An exposed protein surface that mixes greasy and polar groups poses a chemical problem: a binder must shed water from the nonpolar side chains without stranding the polar groups among them. Here that surface is built mainly from strands and helices of a DUF4258 domain-containing protein from a Syntrophomonadaceae bacterium, and the binder is a nanobody. All structures and binding effects are computed rather than measured, and they may be mistaken.

Target sequence: MDIVVSQHAIKRYRKRTFSFDQSDQEVEALLANVVQKGQILSRRPGDVWELKYRDSYVVVDIDIDSDKVTVITFLGDQVYRRWAKKKEIMPRYVPRKVAR

Starting nanobody: QVQLVESGGGSVQAGGSLRLSCVASGDTFSDLDFGWFRQAPGKEREGVAALIRIIGLTYYADSVKGRFTVSLDNAKNTVYLQMNSLKPEDTALYYCAARTVPTLQFLRPERYDYWGQGTQVTVSA

Numbering runs sequentially along each chain, not by an antibody scheme. The nanobody initially meets the target through its CDR2 and CDR3 loops. Every swap is made in the binder, and each mutant is compared with the parent, meaning the best design so far.

## Mutant 1: positions 55 and 106

The predicted outcome of p.Ile55Thr with p.Phe106Tyr is a large loss of binding. In the parent, Ile55 of CDR2 rests against target Ile40, Trp49 and Ile62, while Phe106 of CDR3 touches target Met1. Both swaps bring a hydroxyl to a nonpolar contact, which may be costly, but the mutant has no reliable pose in which to check this.

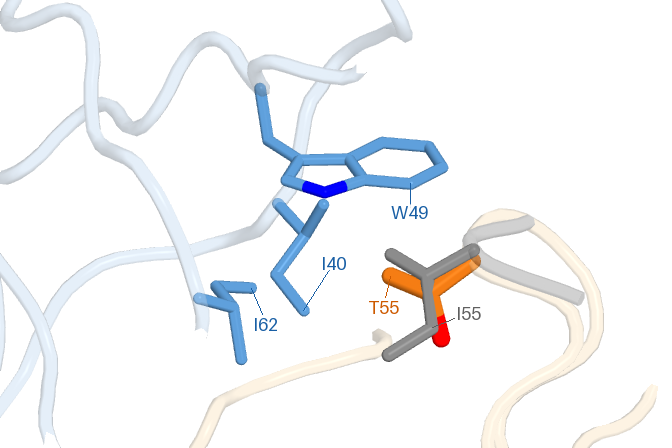
The p.Ile55Thr swap near target Ile40, Trp49 and Ile62, with the old side chain gray, the new one orange and target residues blue. Only one of the repeated predictions is pictured each time, with dashes for its possible hydrogen bonds; the text follows the consensus of the predictions, so the two can differ.

## Mutant 2: positions 59 and 102

The binder carrying p.Tyr59Leu and p.Pro102Ala is predicted to underperform the parent. Tyr59 of CDR2 normally lies against target Ile64 and hydrogen-bonds to Asp67, a bond leucine cannot make. Pro102 of CDR3 covers target Ile40 and shares a backbone hydrogen bond with it. No dependable pose emerges, and either swap could be responsible.

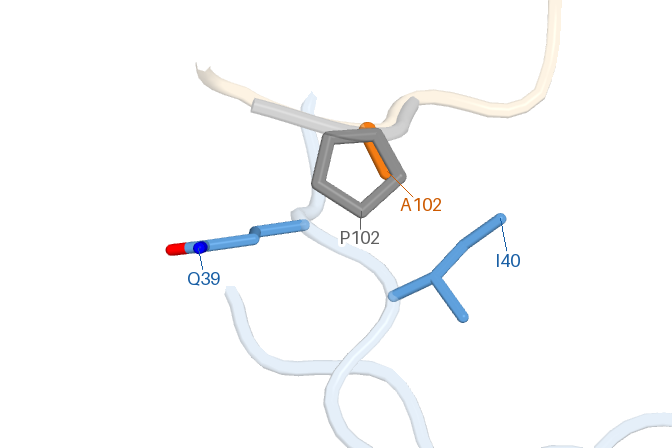
The p.Pro102Ala swap beside target Gln39 and Ile40.

## Mutant 3: positions 59 and 104

The p.Tyr59Gly, p.Leu104Trp mutant is modelled as a far worse binder than the parent. Leu104 of CDR3 sits in a hydrophobic cluster formed by target Ile40, Leu51, Ile62 and Val69. Tryptophan may be too bulky there, and glycine discards the ring at 59, though the mutant's placement is too uncertain to confirm either explanation.

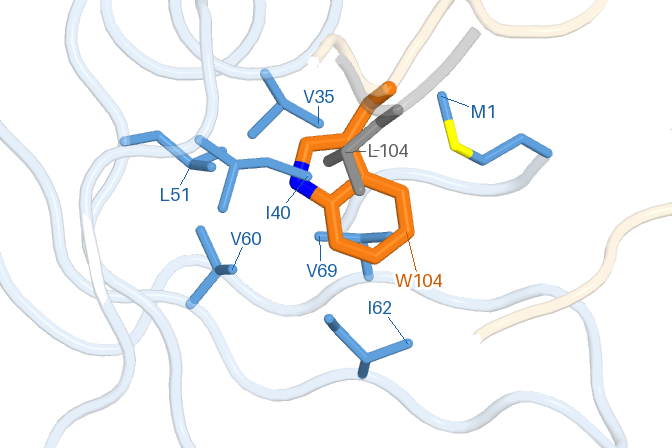
The p.Leu104Trp swap among target Ile40, Leu51, Ile62 and Val69.

## Mutant 4: position 55

For p.Ile55Met, the computed verdict is a gain in binding. Methionine keeps the contacts with target Ile40 and Trp49 but leaves Ile62, while target Met1 trades binder Phe106 for Leu104. A flexible, unbranched chain may settle more comfortably here, although the contacts alone do not explain the gain. This mutant becomes the parent.

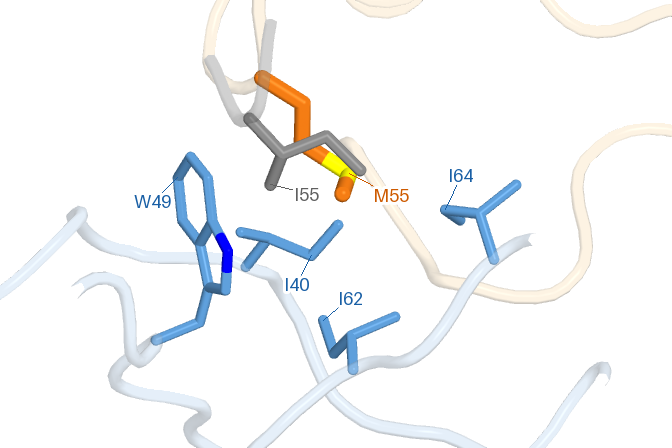
The p.Ile55Met swap near target Ile40, Trp49, Ile62 and Ile64.

## Mutant 5: position 59

Introducing p.Tyr59Arg is expected to make the nanobody bind worse. Arginine still touches target Ile64, but gains no salt bridge with nearby Asp67, and binder Leu104 loses target Met1. A flat aromatic ring probably covers Ile64 better than a mobile, charged chain does.

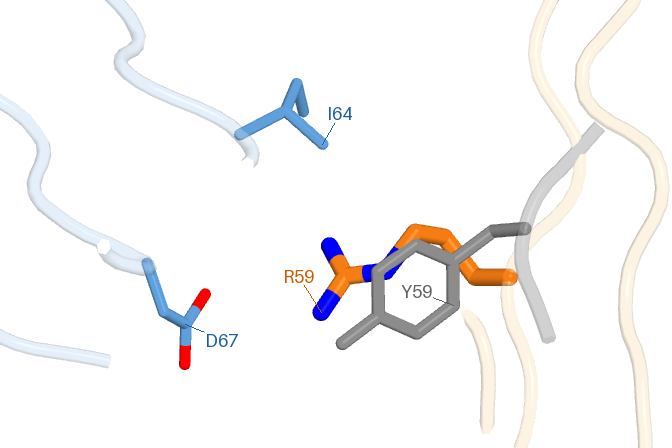
The p.Tyr59Arg swap beside target Ile64 and Asp67.

## Mutant 6: positions 54, 106 and 111

With p.Ile54Glu, p.Phe106Leu and p.Arg111Glu, predicted binding falls far below the parent's. In CDR2, Ile54 lies on target Ile40 and Leu41, whereas glutamate finds no lasting partner. Phe106 now rests on target Ile64 in the parent, but leucine only grazes Met1. Glutamate at CDR3 position 111 forfeits arginine's hydrogen bond to the backbone of target Gln36. These losses arrive together and cannot be weighed separately.

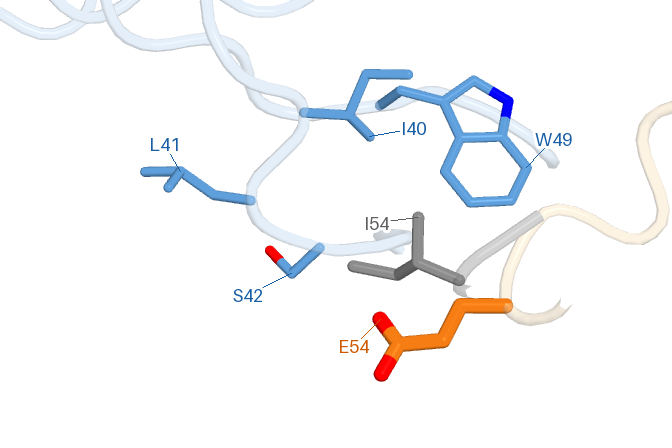
The p.Ile54Glu swap near target Ile40, Leu41, Ser42 and Trp49.

## Mutant 7: positions 55 and 111

The predicted result of p.Met55Ala with p.Arg111Gln is no real change in binding. Alanine still reaches target Ile40 and Trp49 and adds a backbone hydrogen bond to Trp49. Binder Ile54 shifts from target Ile40 to Ser42, and binder Leu57 gains Trp49. Gln111 loses the bond to target Gln36, so either that bond matters little or the CDR2 adjustment offsets it. The parent is kept.

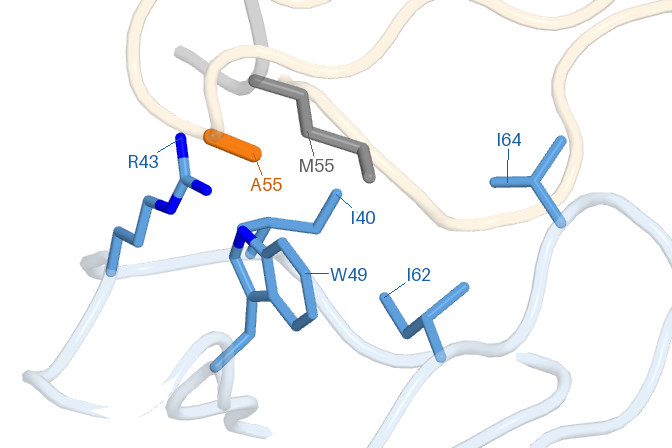
The p.Met55Ala swap near target Ile40, Trp49 and Ile62.

## Mutant 8: positions 54 and 102

A nanobody bearing p.Ile54Gln and p.Pro102Met is expected to fall short of the parent. Glutamine gives up target Ile40 and Leu41 and merely brushes Trp49. Methionine preserves the backbone bond and packing with target Ile40 but loses Gln39. Reduced nonpolar cover around Ile40 is a plausible cause, although contacts also rearrange at binder positions 59, 104 and 106.

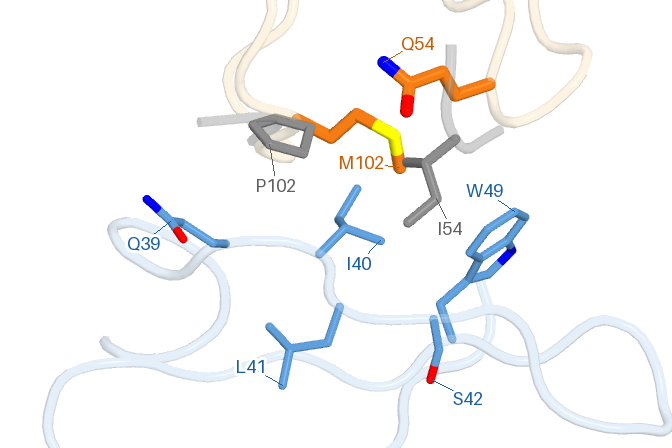
The p.Pro102Met and p.Ile54Gln swaps near target Gln39, Ile40, Leu41 and Trp49.

## Mutant 9: positions 59, 104 and 111

The p.Tyr59Glu, p.Leu104Pro, p.Arg111Asn mutant is modelled as a much poorer binder, with no trustworthy pose. Glutamate could bring negative charge close to target Asp67. Proline constrains the backbone and lacks leucine's reach into the hydrophobic cluster, while asparagine is probably too short to reach target Gln36. Any of these may contribute.

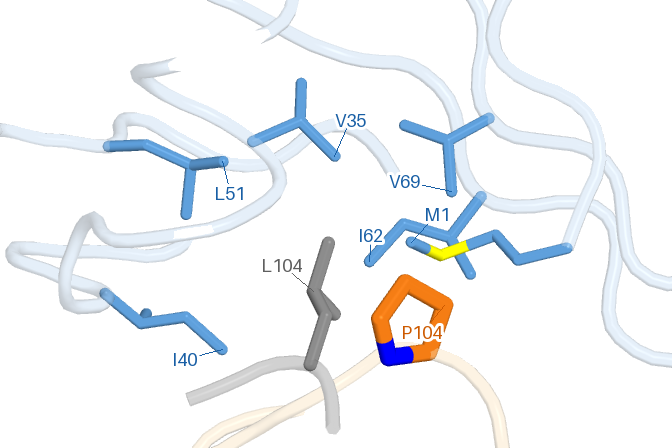
The p.Leu104Pro swap among target Ile40, Leu51, Ile62 and Val69.

## Mutant 10: positions 53 and 56

For p.Arg53Ser with p.Gly56Arg, the computed verdict is a gain. Neither CDR2 position holds a steady contact with the target before or after, and binder Leu104 even loses target Met1. The contacts therefore offer no explanation, though an effect on loop shape is conceivable. Both swaps pass into the new parent.

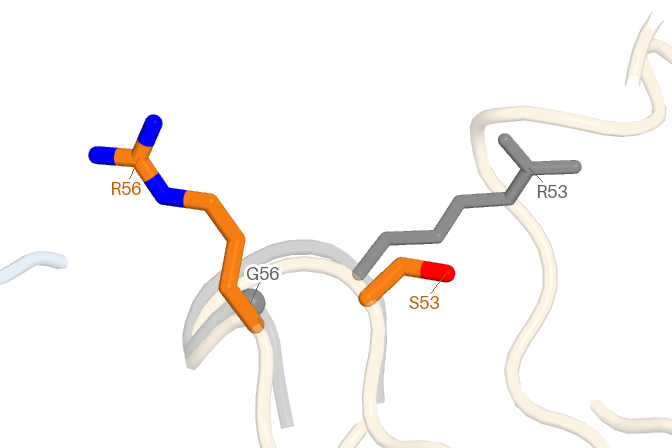
The p.Gly56Arg and p.Arg53Ser swaps, with no target residue close enough to draw.

## Mutant 11: position 31

Introducing p.Asp31Asn is expected to leave binding about the same. This CDR1 residue makes no persistent target contact as either an acid or an amide, which probably explains why its charge matters so little. The parent keeps aspartate.

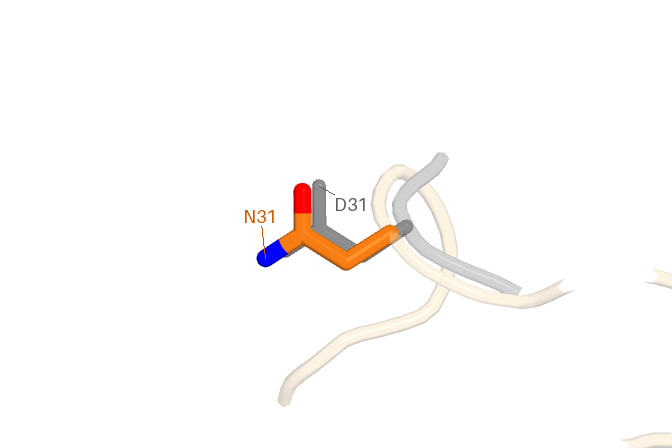
The p.Asp31Asn swap, with no target residue near enough to appear.

## Mutant 12: position 102

With p.Pro102Ser, predicted binding is about equal to the parent's. Serine retains both the packing against target Ile40 and the backbone hydrogen bond. That bond uses main-chain atoms, so another compact residue can apparently supply it without proline's ring. Proline stays in the parent.

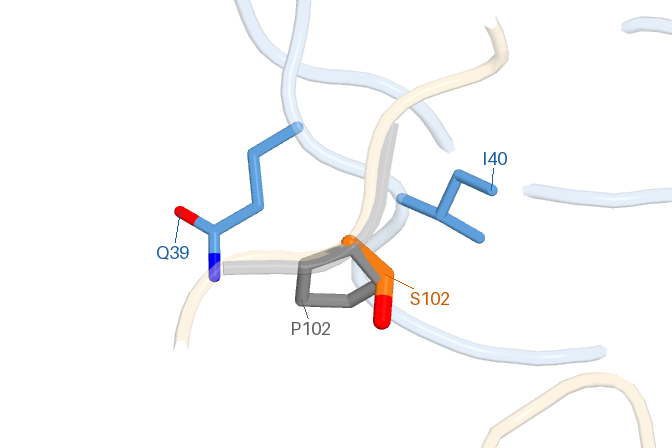
The p.Pro102Ser swap beside target Gln39 and Ile40.

## Mutant 13: positions 55 and 104

The predicted outcome of p.Met55Glu with p.Leu104His is a large loss of binding. Both original side chains lie on target Ile40 and its nonpolar neighbors. Burying a carboxylate or an imidazole there would probably cost hydration with little in return, but the model yields no credible arrangement to inspect.

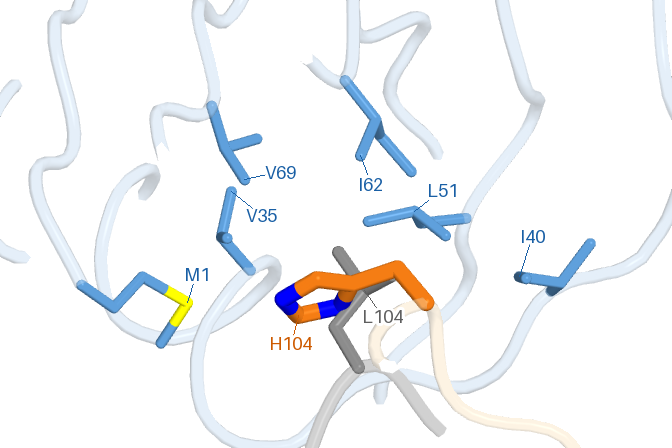
The p.Leu104His swap among target Ile40, Leu51, Ile62 and Val69.

## Mutant 14: positions 103 and 104

The binder carrying p.Thr103Ile and p.Leu104Lys is predicted to underperform the parent by a wide margin. Thr103 of CDR3 only skims target Gly38 and Ile40, whereas Leu104 occupies the hydrophobic cluster. An unpaired lysine charge in that cluster is the likelier culprit, though the pose is unresolved and neither swap is tested alone.

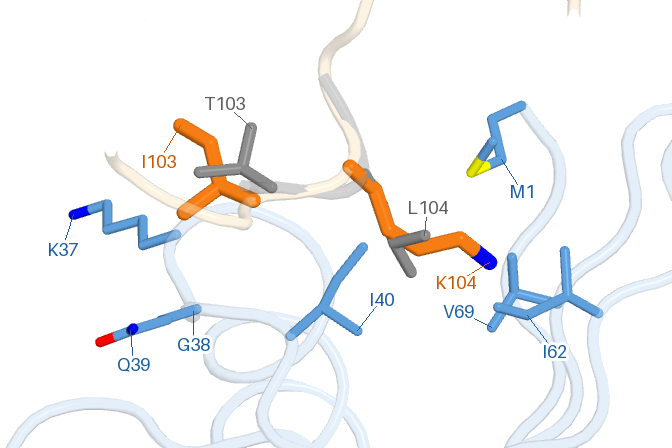
The p.Leu104Lys and p.Thr103Ile swaps laid onto the parent's pose, near target Gly38, Ile40, Ile62 and Val69.

## Mutant 15: positions 102 and 104

The p.Pro102Phe, p.Leu104Ile mutant is modelled as a far worse binder. Phenylalanine keeps the backbone bond to target Ile40 but no longer packs against it. Isoleucine touches target Met1, Val35 and Ile40, abandoning Leu51, Ile62 and Val69, and binder Met55 also leaves Ile40. Branching nearer the backbone may spoil the fit at 104, but the ring at 102 could equally displace the loop.

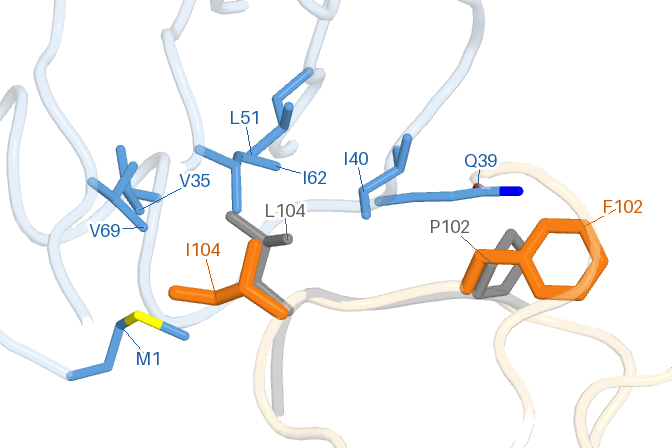
The p.Leu104Ile and p.Pro102Phe swaps near target Met1, Val35, Ile40, Leu51, Ile62 and Val69.

## Mutant 16: position 102

For p.Pro102Tyr, the computed verdict is a large loss. Tyrosine maintains the backbone bond and packing with target Ile40, yet binder Met55 loses Ile40 and binder Tyr59 loses target Ile64. Since serine is tolerated here, bulk is the probable trouble: a large ring in CDR3 seems to unseat CDR2.

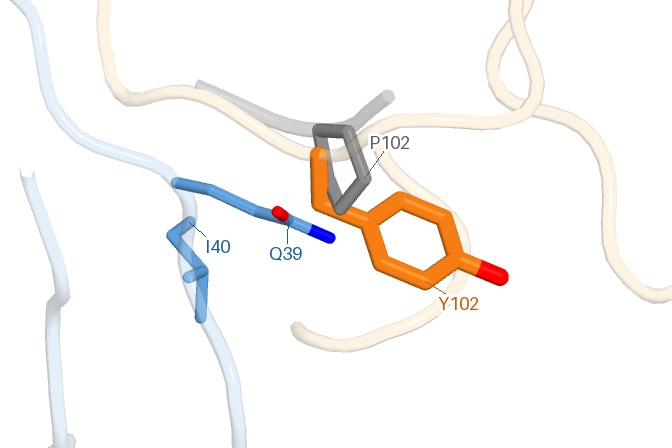
The p.Pro102Tyr swap beside target Gln39 and Ile40.

## Mutant 17: positions 54 and 59

Combining p.Ile54Gly and p.Tyr59His is expected to make the nanobody bind much worse. Glycine removes the side chain lying on target Ile40. Histidine offers a smaller, more polar ring where tyrosine meets target Ile64 and bonds to Asp67. CDR2 may thus lose its hold at both points, though no convincing pose is found.

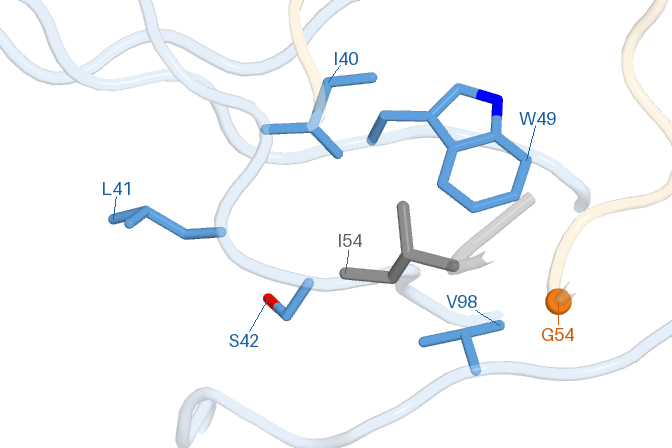
The p.Ile54Gly swap near target Ile40, Leu41, Ser42 and Trp49.

## Mutant 18: positions 101, 108 and 111

With p.Val101Ile, p.Arg108Thr and p.Arg111Phe, all in CDR3, predicted binding is better than the parent's. Isoleucine keeps valine's contact with target Gln39, and position 108 remains without a steady contact. Phe111 exchanges the hydrogen bond to target Gln36 for packing against Lys37. A ring can lie along lysine's hydrocarbon stem, and removing arginines may ease charge repulsion, but no single swap can be credited. All three are carried forward.

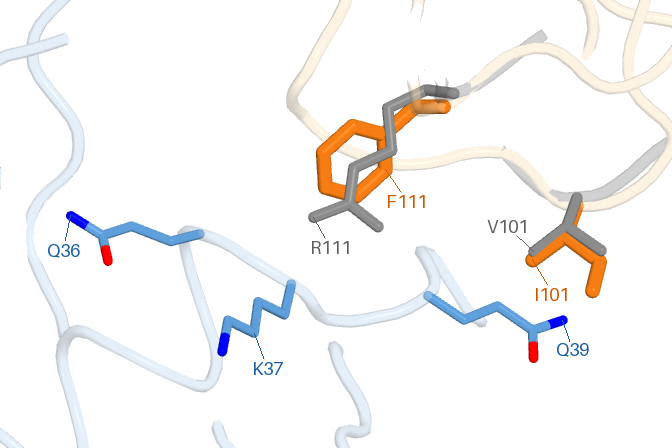
The p.Arg111Phe and p.Val101Ile swaps near target Gln36, Lys37 and Gln39.

## What this target asks of a binder

The best design is mutant 18, which carries p.Arg53Ser, p.Ile55Met, p.Gly56Arg, p.Val101Ile, p.Arg108Thr and p.Arg111Phe. Its interface is modelled with confidence, and it is predicted to bind far better than the starting nanobody.

Final nanobody: QVQLVESGGGSVQAGGSLRLSCVASGDTFSDLDFGWFRQAPGKEREGVAALISIMRLTYYADSVKGRFTVSLDNAKNTVYLQMNSLKPEDTALYYCAARTIPTLQFLTPEFYDYWGQGTQVTVSA

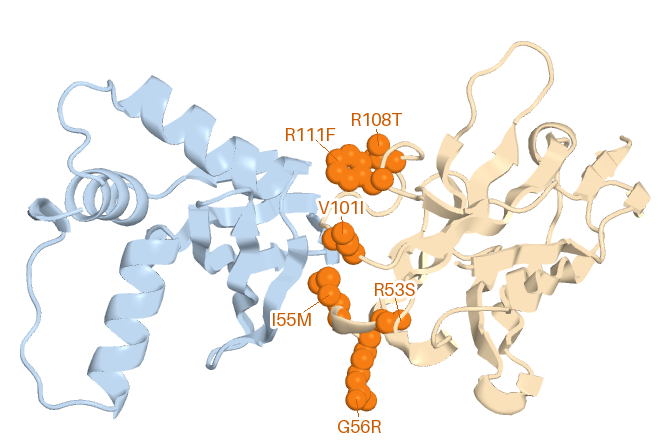
The final complex, with the target pale blue, the binder pale orange and side chains that differ from the start as orange spheres.

The predictions favor nonpolar cover around target Ile40. Binder Leu104 fills the cluster it forms with Leu51, Ile62 and Val69, and every mutant replacing that leucine fares far worse, although each carries another swap too. Ile54 and Met55 cover Ile40 from the CDR2 side, with methionine preferred over isoleucine at 55 and alanine tolerated in one combination. Position 102 suits a compact residue, proline or serine, whose backbone bonds to Ile40.

Around this core, the predictions favor keeping tyrosine at 59, which joins binder Leu57 and Phe106 on target Ile64. Binder Gln105 bonds to the backbone of target Gln36, while Ile101 and Phe111 supply nonpolar surface against target Gln39 and Lys37. The computed results argue against aromatic bulk at 102 and arginine at 59 and, less directly, against polar or charged side chains at 54, 55 and 104.